Engineer: The target is an endospore appendages core domain-containing protein from Bacillaceae: MSNEYEKYCPDLTTPPGCPDIFPRPPKPPRPPKKLKRPISDEICGNISQSCNGEPVEYWRSISIENLPSGTVSVVNKSDCTMIVNADLDGDGIADINLFIITENGQTKSATLDSISNLEIICEGDGAEKCTGTYCISLHYERFC

The starting nanobody, numbered sequentially along its chain, is: EVQLVESGGGLVQAGGSLRLSCVASGIITDDQQLAWYRQPPGNERDWVATIVGDFTNYADSVKGRFTVSRDNAKNTLYLQMNSLEPEDTATYYCWDRNNKIWGQGTLVTVSS

Folding the sequences together gives this model.
Amino acid sequence: MSNEYEKYCPDLTTPPGCPDIFPRPPKPPRPPKKLKRPISDEICGNISQSCNGEPVEYWRSISIENLPSGTVSVVNKSDCTMIVNADLDGDGIADINLFIITENGQTKSATLDSISNLEIICEGDGAEKCTGTYCISLHYERFC
Amino acid sequence: EVQLVESGGGLVQAGGSLRLSCVASGIITDDQQLAWYRQPPGNERDWVATIVGDFTNYADSVKGRFTVSRDNAKNTLYLQMNSLEPEDTATYYCWDRNNKIWGQGTLVTVSS
């Protein structure tokens, strides 16, 4: 008898020409479906920068696949003007203005289909501090 | 590549007016965030005015005297400067925040 067993019996089944004396193994299970799981995150932080017109980035997504949707909310706690920008398509440039907050104590918010970063420019007296808070609510999916 | 070229600077007497122009080599749209800065002799560059869509904003030192505007058909940003004072003497730069491009500057000198 040769060791040609693997050619005829890919599992532990009866060799060809022999009576079937082994139980047949069950079929392998179907591979599991890949499932997407909805995820919600909230990220909040403080804003602190000079009112000199230089942009400061407060949040960015590192992954470029399946950018999250979400809501950005910013509170201006300074006398400077806040210009709130975001990158919506993941090209690395925060080129979309979400809103502008001119009044101390004012909150503005925007809900977006996709977002990849948050960047804030403050304008006023360059020696003044631009302060406030931001929150970002993110919604995305990822495979399990 | 976008380039910015300022013009319209010069010598003007206090109380006078000048209009600066900043011509872009590329297309300017309402989405772009454009600004004017100035650098007084021996000092740091200071923010002057910003235009984003219909929004305009001005440094306190120039409010009511300077007006920023743009003409998208001519790819041009303007700064109308009225009631000029010697403290307005500076090299004026335009800035395109989206492309992160500075112009070369135009000198404005205001004599007393």

Analyst: The structures are computed, and every binding verdict comes from scoring their interfaces rather than from measurement.

Engineer: What does T50K in the binder's CDR2 do?

Analyst: The candidate ranks far worse than the start. Thr50 rests against the target's Glu123 and hydrogen-bonds to it, whereas lysine leaves the model without a reliable pose. Its charge complements glutamate, but the side chain is probably too long for this spot.

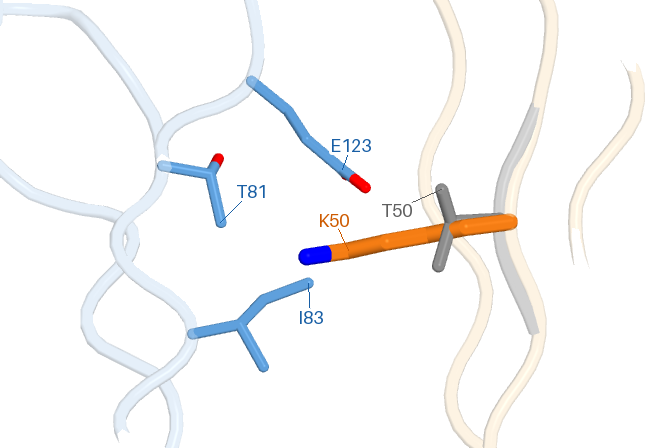
T50K, overlaid on the earlier design's pose, near target Thr81, Ile83 and Glu123, with the old side chain gray, the new one orange and target residues blue. In every panel, a dashed line is a polar contact in that particular model; the text follows the consensus of the predictions, so the two can differ.

Engineer: And Q33G/N98V, in CDR1 and CDR3?

Analyst: Predicted affinity falls sharply. Gln33 hydrogen-bonds to the target's Asn85, and Asn98 to the backbone of its Asp95. Glycine makes no lasting contact, and valine only grazes target Ile93 and Ala94. Both polar links disappear together, so neither substitution can take the blame alone.

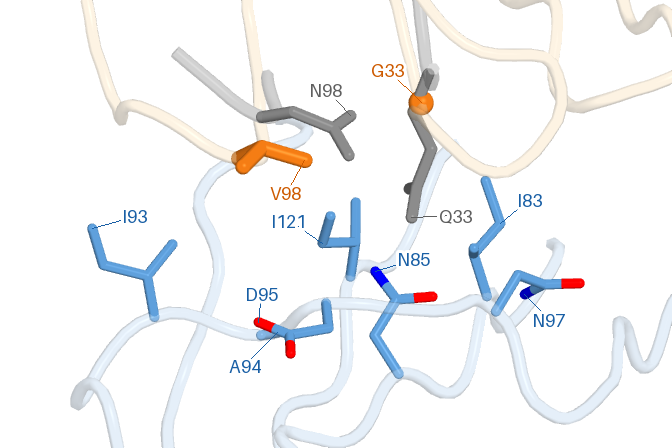
Q33G/N98V with target Asn85, Ile93, Ala94 and Asp95.

Engineer: How about R97G/N98P, both in CDR3?

Analyst: Predicted binding is much weaker. Arg97 lies against the target's Ile121 and forms a salt bridge with its Glu123, while glycine hardly reaches Ile121. Pro98 sits against target Asp95 but cannot donate asparagine's hydrogen bond. Either substitution could also reshape the loop.

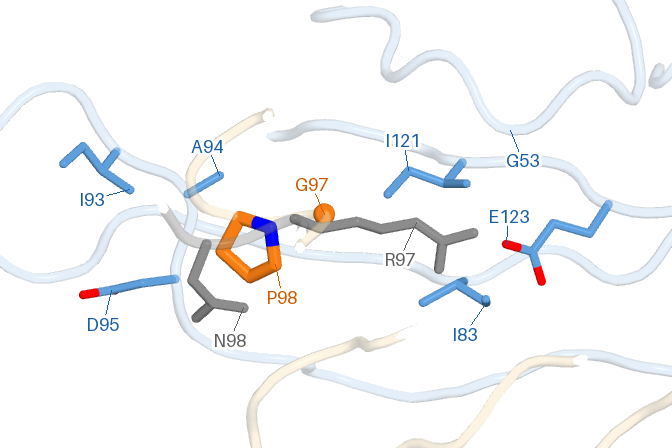
R97G/N98P with target Asp95, Ile121 and Glu123.

Engineer: What happens with T50V?

Analyst: It ranks far worse, and no dependable pose emerges. Valine is nearly threonine's shape, with a methyl replacing the hydroxyl. That suggests the hydrogen bond to the target's Glu123 matters, and filling the space is not enough.

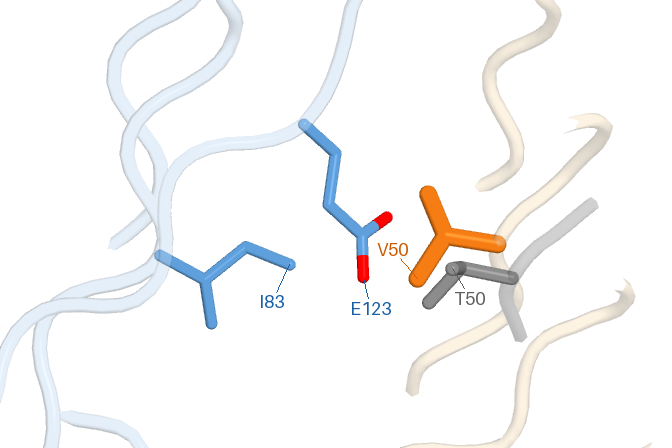
T50V beside target Ile83 and Glu123.

Engineer: Take T50S/N57D, both in CDR2.

Analyst: That candidate is less likely to bind, by the model. Serine keeps the hydrogen bond to target Glu123 but loses threonine's packing. Asn57 bonds to the target's Thr81 and Glu123, while aspartate keeps only Thr81 and may repel the glutamate. Their separate costs are unknown.

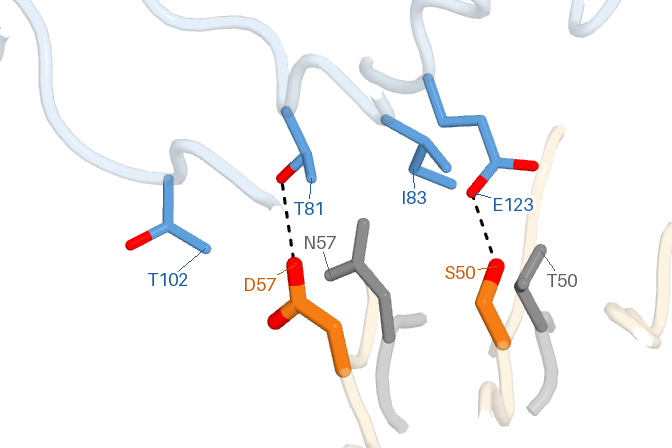
T50S/N57D with target Thr81, Ile83 and Glu123.

Engineer: What about T50F?

Analyst: Predicted affinity drops steeply, and the model cannot place the binder with confidence. Phenylalanine offers the target's Glu123 no hydroxyl, and its ring probably crowds the space threonine fits.

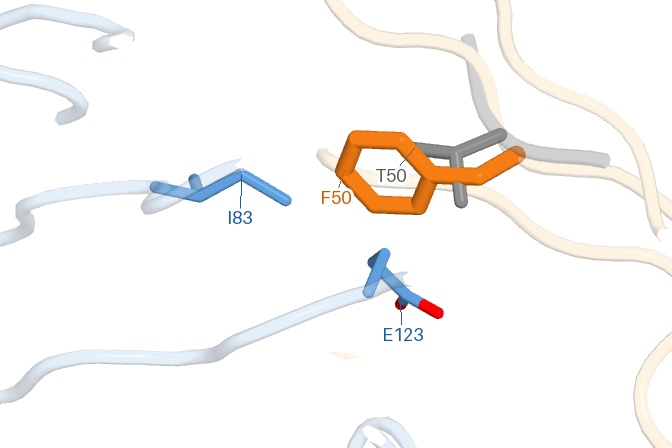
T50F near target Ile83 and Glu123.

Engineer: How does R97H fare?

Analyst: It ranks better and becomes the working design. Histidine gives up arginine's salt bridge to the target's Glu123, but stays against Ile121, adds packing with Pro55 and hydrogen-bonds to Glu119. A compact polar ring seems to suit this mix of nonpolar and acidic target residues.

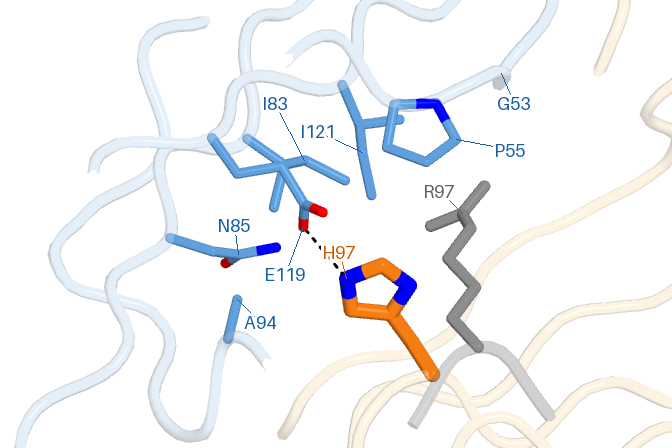
R97H with target Pro55, Glu119 and Ile121.

Engineer: On that background, what does F55S in CDR2 do?

Analyst: The candidate is far less likely to bind, by the model. Phe55 lies across the target's Thr81, Ile100 and Thr102, and with serine the pose becomes uncertain. A small polar side chain presumably cannot cover that patch.

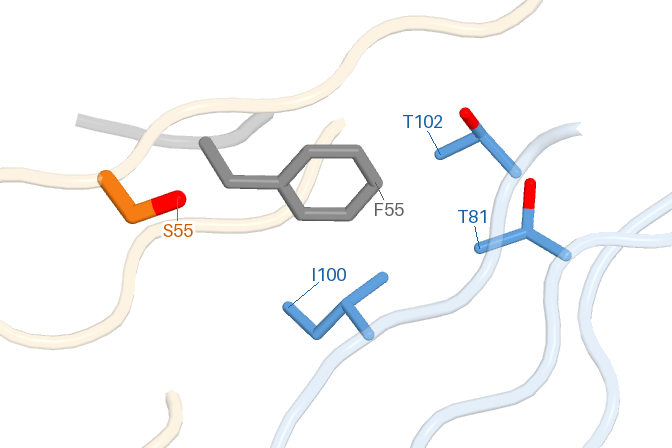
F55S with target Thr81, Ile100 and Thr102.

Engineer: And Q33L?

Analyst: Predicted affinity is essentially unchanged, so the working design keeps glutamine. The hydrogen bond to the target's Asn85 goes, but leucine nestles against its Ile83 and Ile121. Hydrophobic contact apparently makes up for the lost bond.

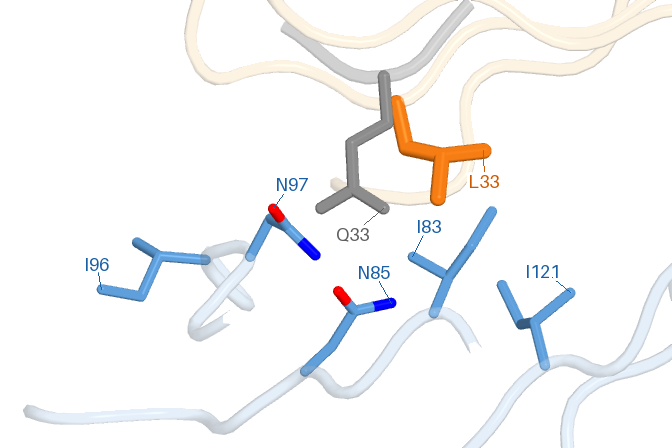
Q33L with target Ile83, Asn85 and Ile121.

Engineer: What about Q33N?

Analyst: Predicted binding is far weaker. Asparagine has glutamine's amide on a shorter arm, and it only brushes the target's Ile83, Asn85 and Ile121. It seems to lack both glutamine's reach for the hydrogen bond and leucine's nonpolar surface.

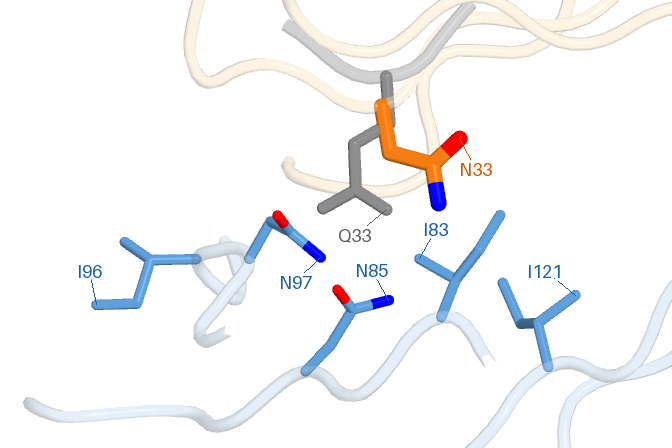
Q33N with target Ile83, Asn85 and Ile121.

Engineer: How does N57Y compare?

Analyst: It ranks far below the working design. Asn57 hydrogen-bonds to the target's Glu123, but tyrosine yields no trustworthy pose. Although it can also donate a hydrogen bond, its hydroxyl sits beyond a bulky ring and may overshoot the glutamate.

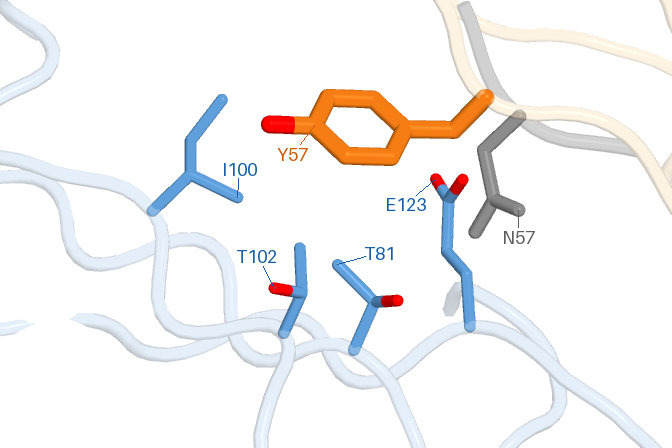
N57Y with target Thr81, Ile100, Thr102 and Glu123.

Engineer: What does N99R in CDR3 do?

Analyst: Predicted affinity rises, and Arg99 joins His97 in the working design. Neither asparagine nor arginine touches the target consistently, so contacts do not explain the gain. Added positive charge might complement the acidic target surface from a distance, but that is conjecture.

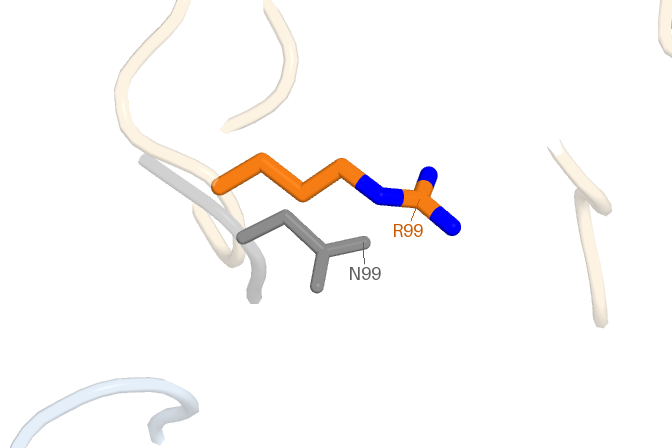
N99R, with no target residue close enough to be drawn.

Engineer: And T50N?

Analyst: The model rates it much less likely to bind and finds no convincing pose. Asparagine can donate hydrogen bonds, but its larger, flat amide probably cannot reproduce threonine's fit against the target's Glu123. Polarity alone appears insufficient.

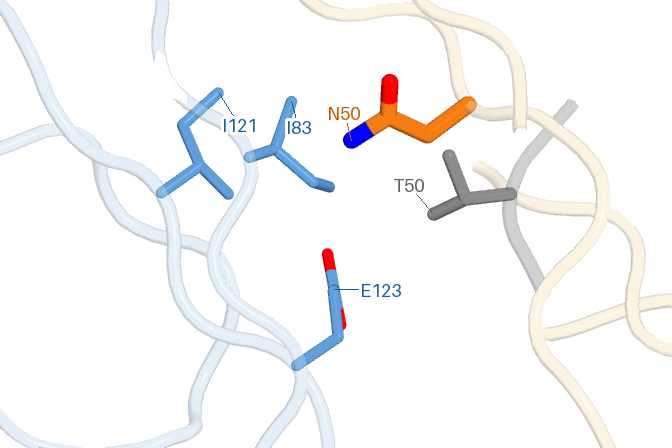
T50N with target Ile83, Ile121 and Glu123.

Engineer: What comes of N57H/H97W?

Analyst: The pair ranks far worse. In the working design, Asn57 bonds to the target's Thr81 and Glu123, while His97 meets its Pro55, Ile121 and Glu119. With both side chains enlarged, the binder has no settled placement. Crowding is plausible, but either site could be responsible.

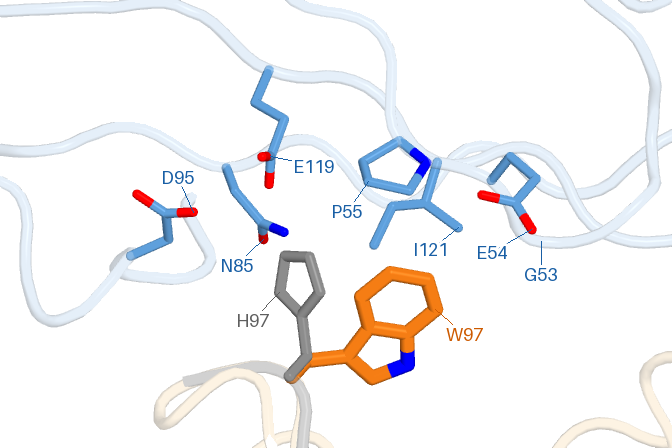
H97W, overlaid on the earlier design's pose, with target Pro55, Glu119 and Ile121.

Engineer: How about D31K/V52I, in CDR1 and CDR2?

Analyst: Predicted binding is stronger, and both substitutions enter the working design. Val52 rests against the target's polar Asn97, whereas isoleucine meets its Ile83, a better hydrophobic match. Position 31 has no persistent contact before or after, though it turns from negative to positive. Packing, charge or both may help.

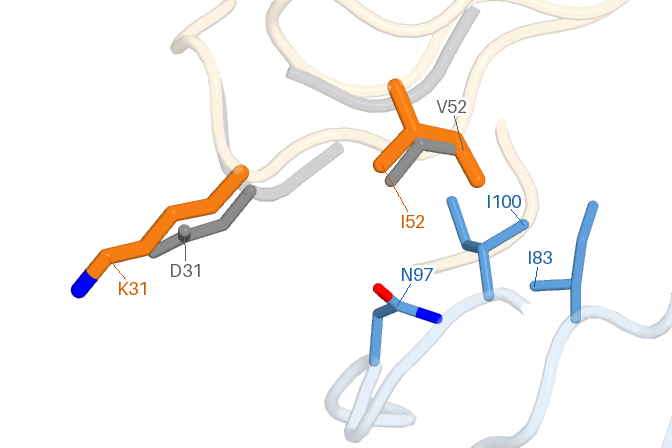
D31K/V52I with target Ile83, Asn97 and Ile100.

Engineer: What is the effect of N98D?

Analyst: Predicted affinity falls. Asn98's hydrogen bond to the backbone of target Asp95 vanishes, and aspartate merely skims target Ile93 and Ala94. The binder's Gln33 also loses a bond to that backbone. Aspartate lacks the amide donor and brings negative charge near an acidic residue, which could explain the loss.

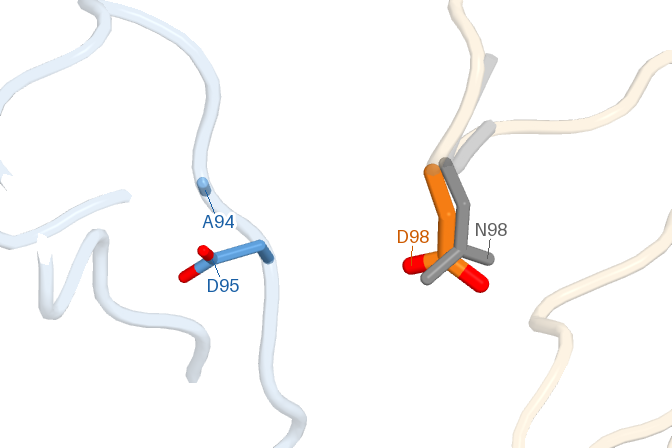
N98D beside target Ala94 and Asp95.

Engineer: And F55Y?

Analyst: This candidate ranks worse. Phenylalanine contacts the target's Ile100 and Thr102 in the working design. Tyrosine keeps Ile100, trades Thr102 for Thr81 and hydrogen-bonds to Glu123, but the binder's Gln33 loses its bond to the target's Asp95 backbone. The hydroxyl may shift the fit, costing more than its new bond returns.

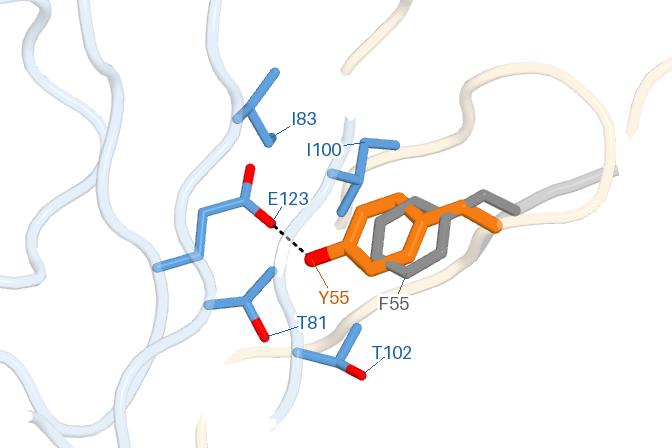
F55Y with target Thr81, Ile100, Thr102 and Glu123.

Engineer: Which design is best overall?

Analyst: The one carrying D31K/V52I/R97H/N99R. It ranks far better than the start, and its predicted interface is confident. Its sequence is: EVQLVESGGGLVQAGGSLRLSCVASGIITDKQQLAWYRQPPGNERDWVATIIGDFTNYADSVKGRFTVSRDNAKNTLYLQMNSLEPEDTATYYCWDHNRKIWGQGTLVTVSS

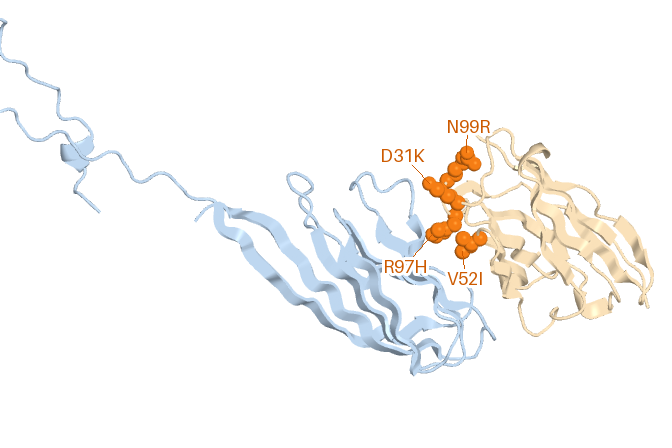
The whole final complex, with the target pale blue, the binder pale orange and the side chains that differ from the start as orange spheres.

Engineer: What does this target want from a binder?

Analyst: The predictions favor closely fitted hydrogen-bonding groups around the target's Glu123, supplied by the binder's Trp47, Thr50 and Asn57. Position 50 seems to need a small side chain with a hydroxyl, and position 57 a compact neutral amide.

They also favor nonpolar cover nearby, with Phe55 on target Ile100 and Thr102, and Ile52 on target Ile83, although Ile52 is only assessed together with Lys31. Binder position 33 accepts glutamine reaching the target's Asn85 or leucine meeting its isoleucines.

In CDR3, the model prefers histidine at 97, against target Pro55 and Ile121 and bonded to Glu119 and, in the final complex, Asp95. It also prefers asparagine at 98, bonded to the Asp95 backbone. The binder's Lys100 forms salt bridges with those same acidic residues, and its Tyr37 bonds to the backbone of target Gly53, but neither these two positions nor Trp47 is varied. Extra positive charge outside the contact area may help, on indirect evidence.

The predictions argue against bulk or loss of the hydroxyl at binder position 50, large rings at 57, short side chains at 33, serine or tyrosine at 55, and negative charge beside the target's acidic residues.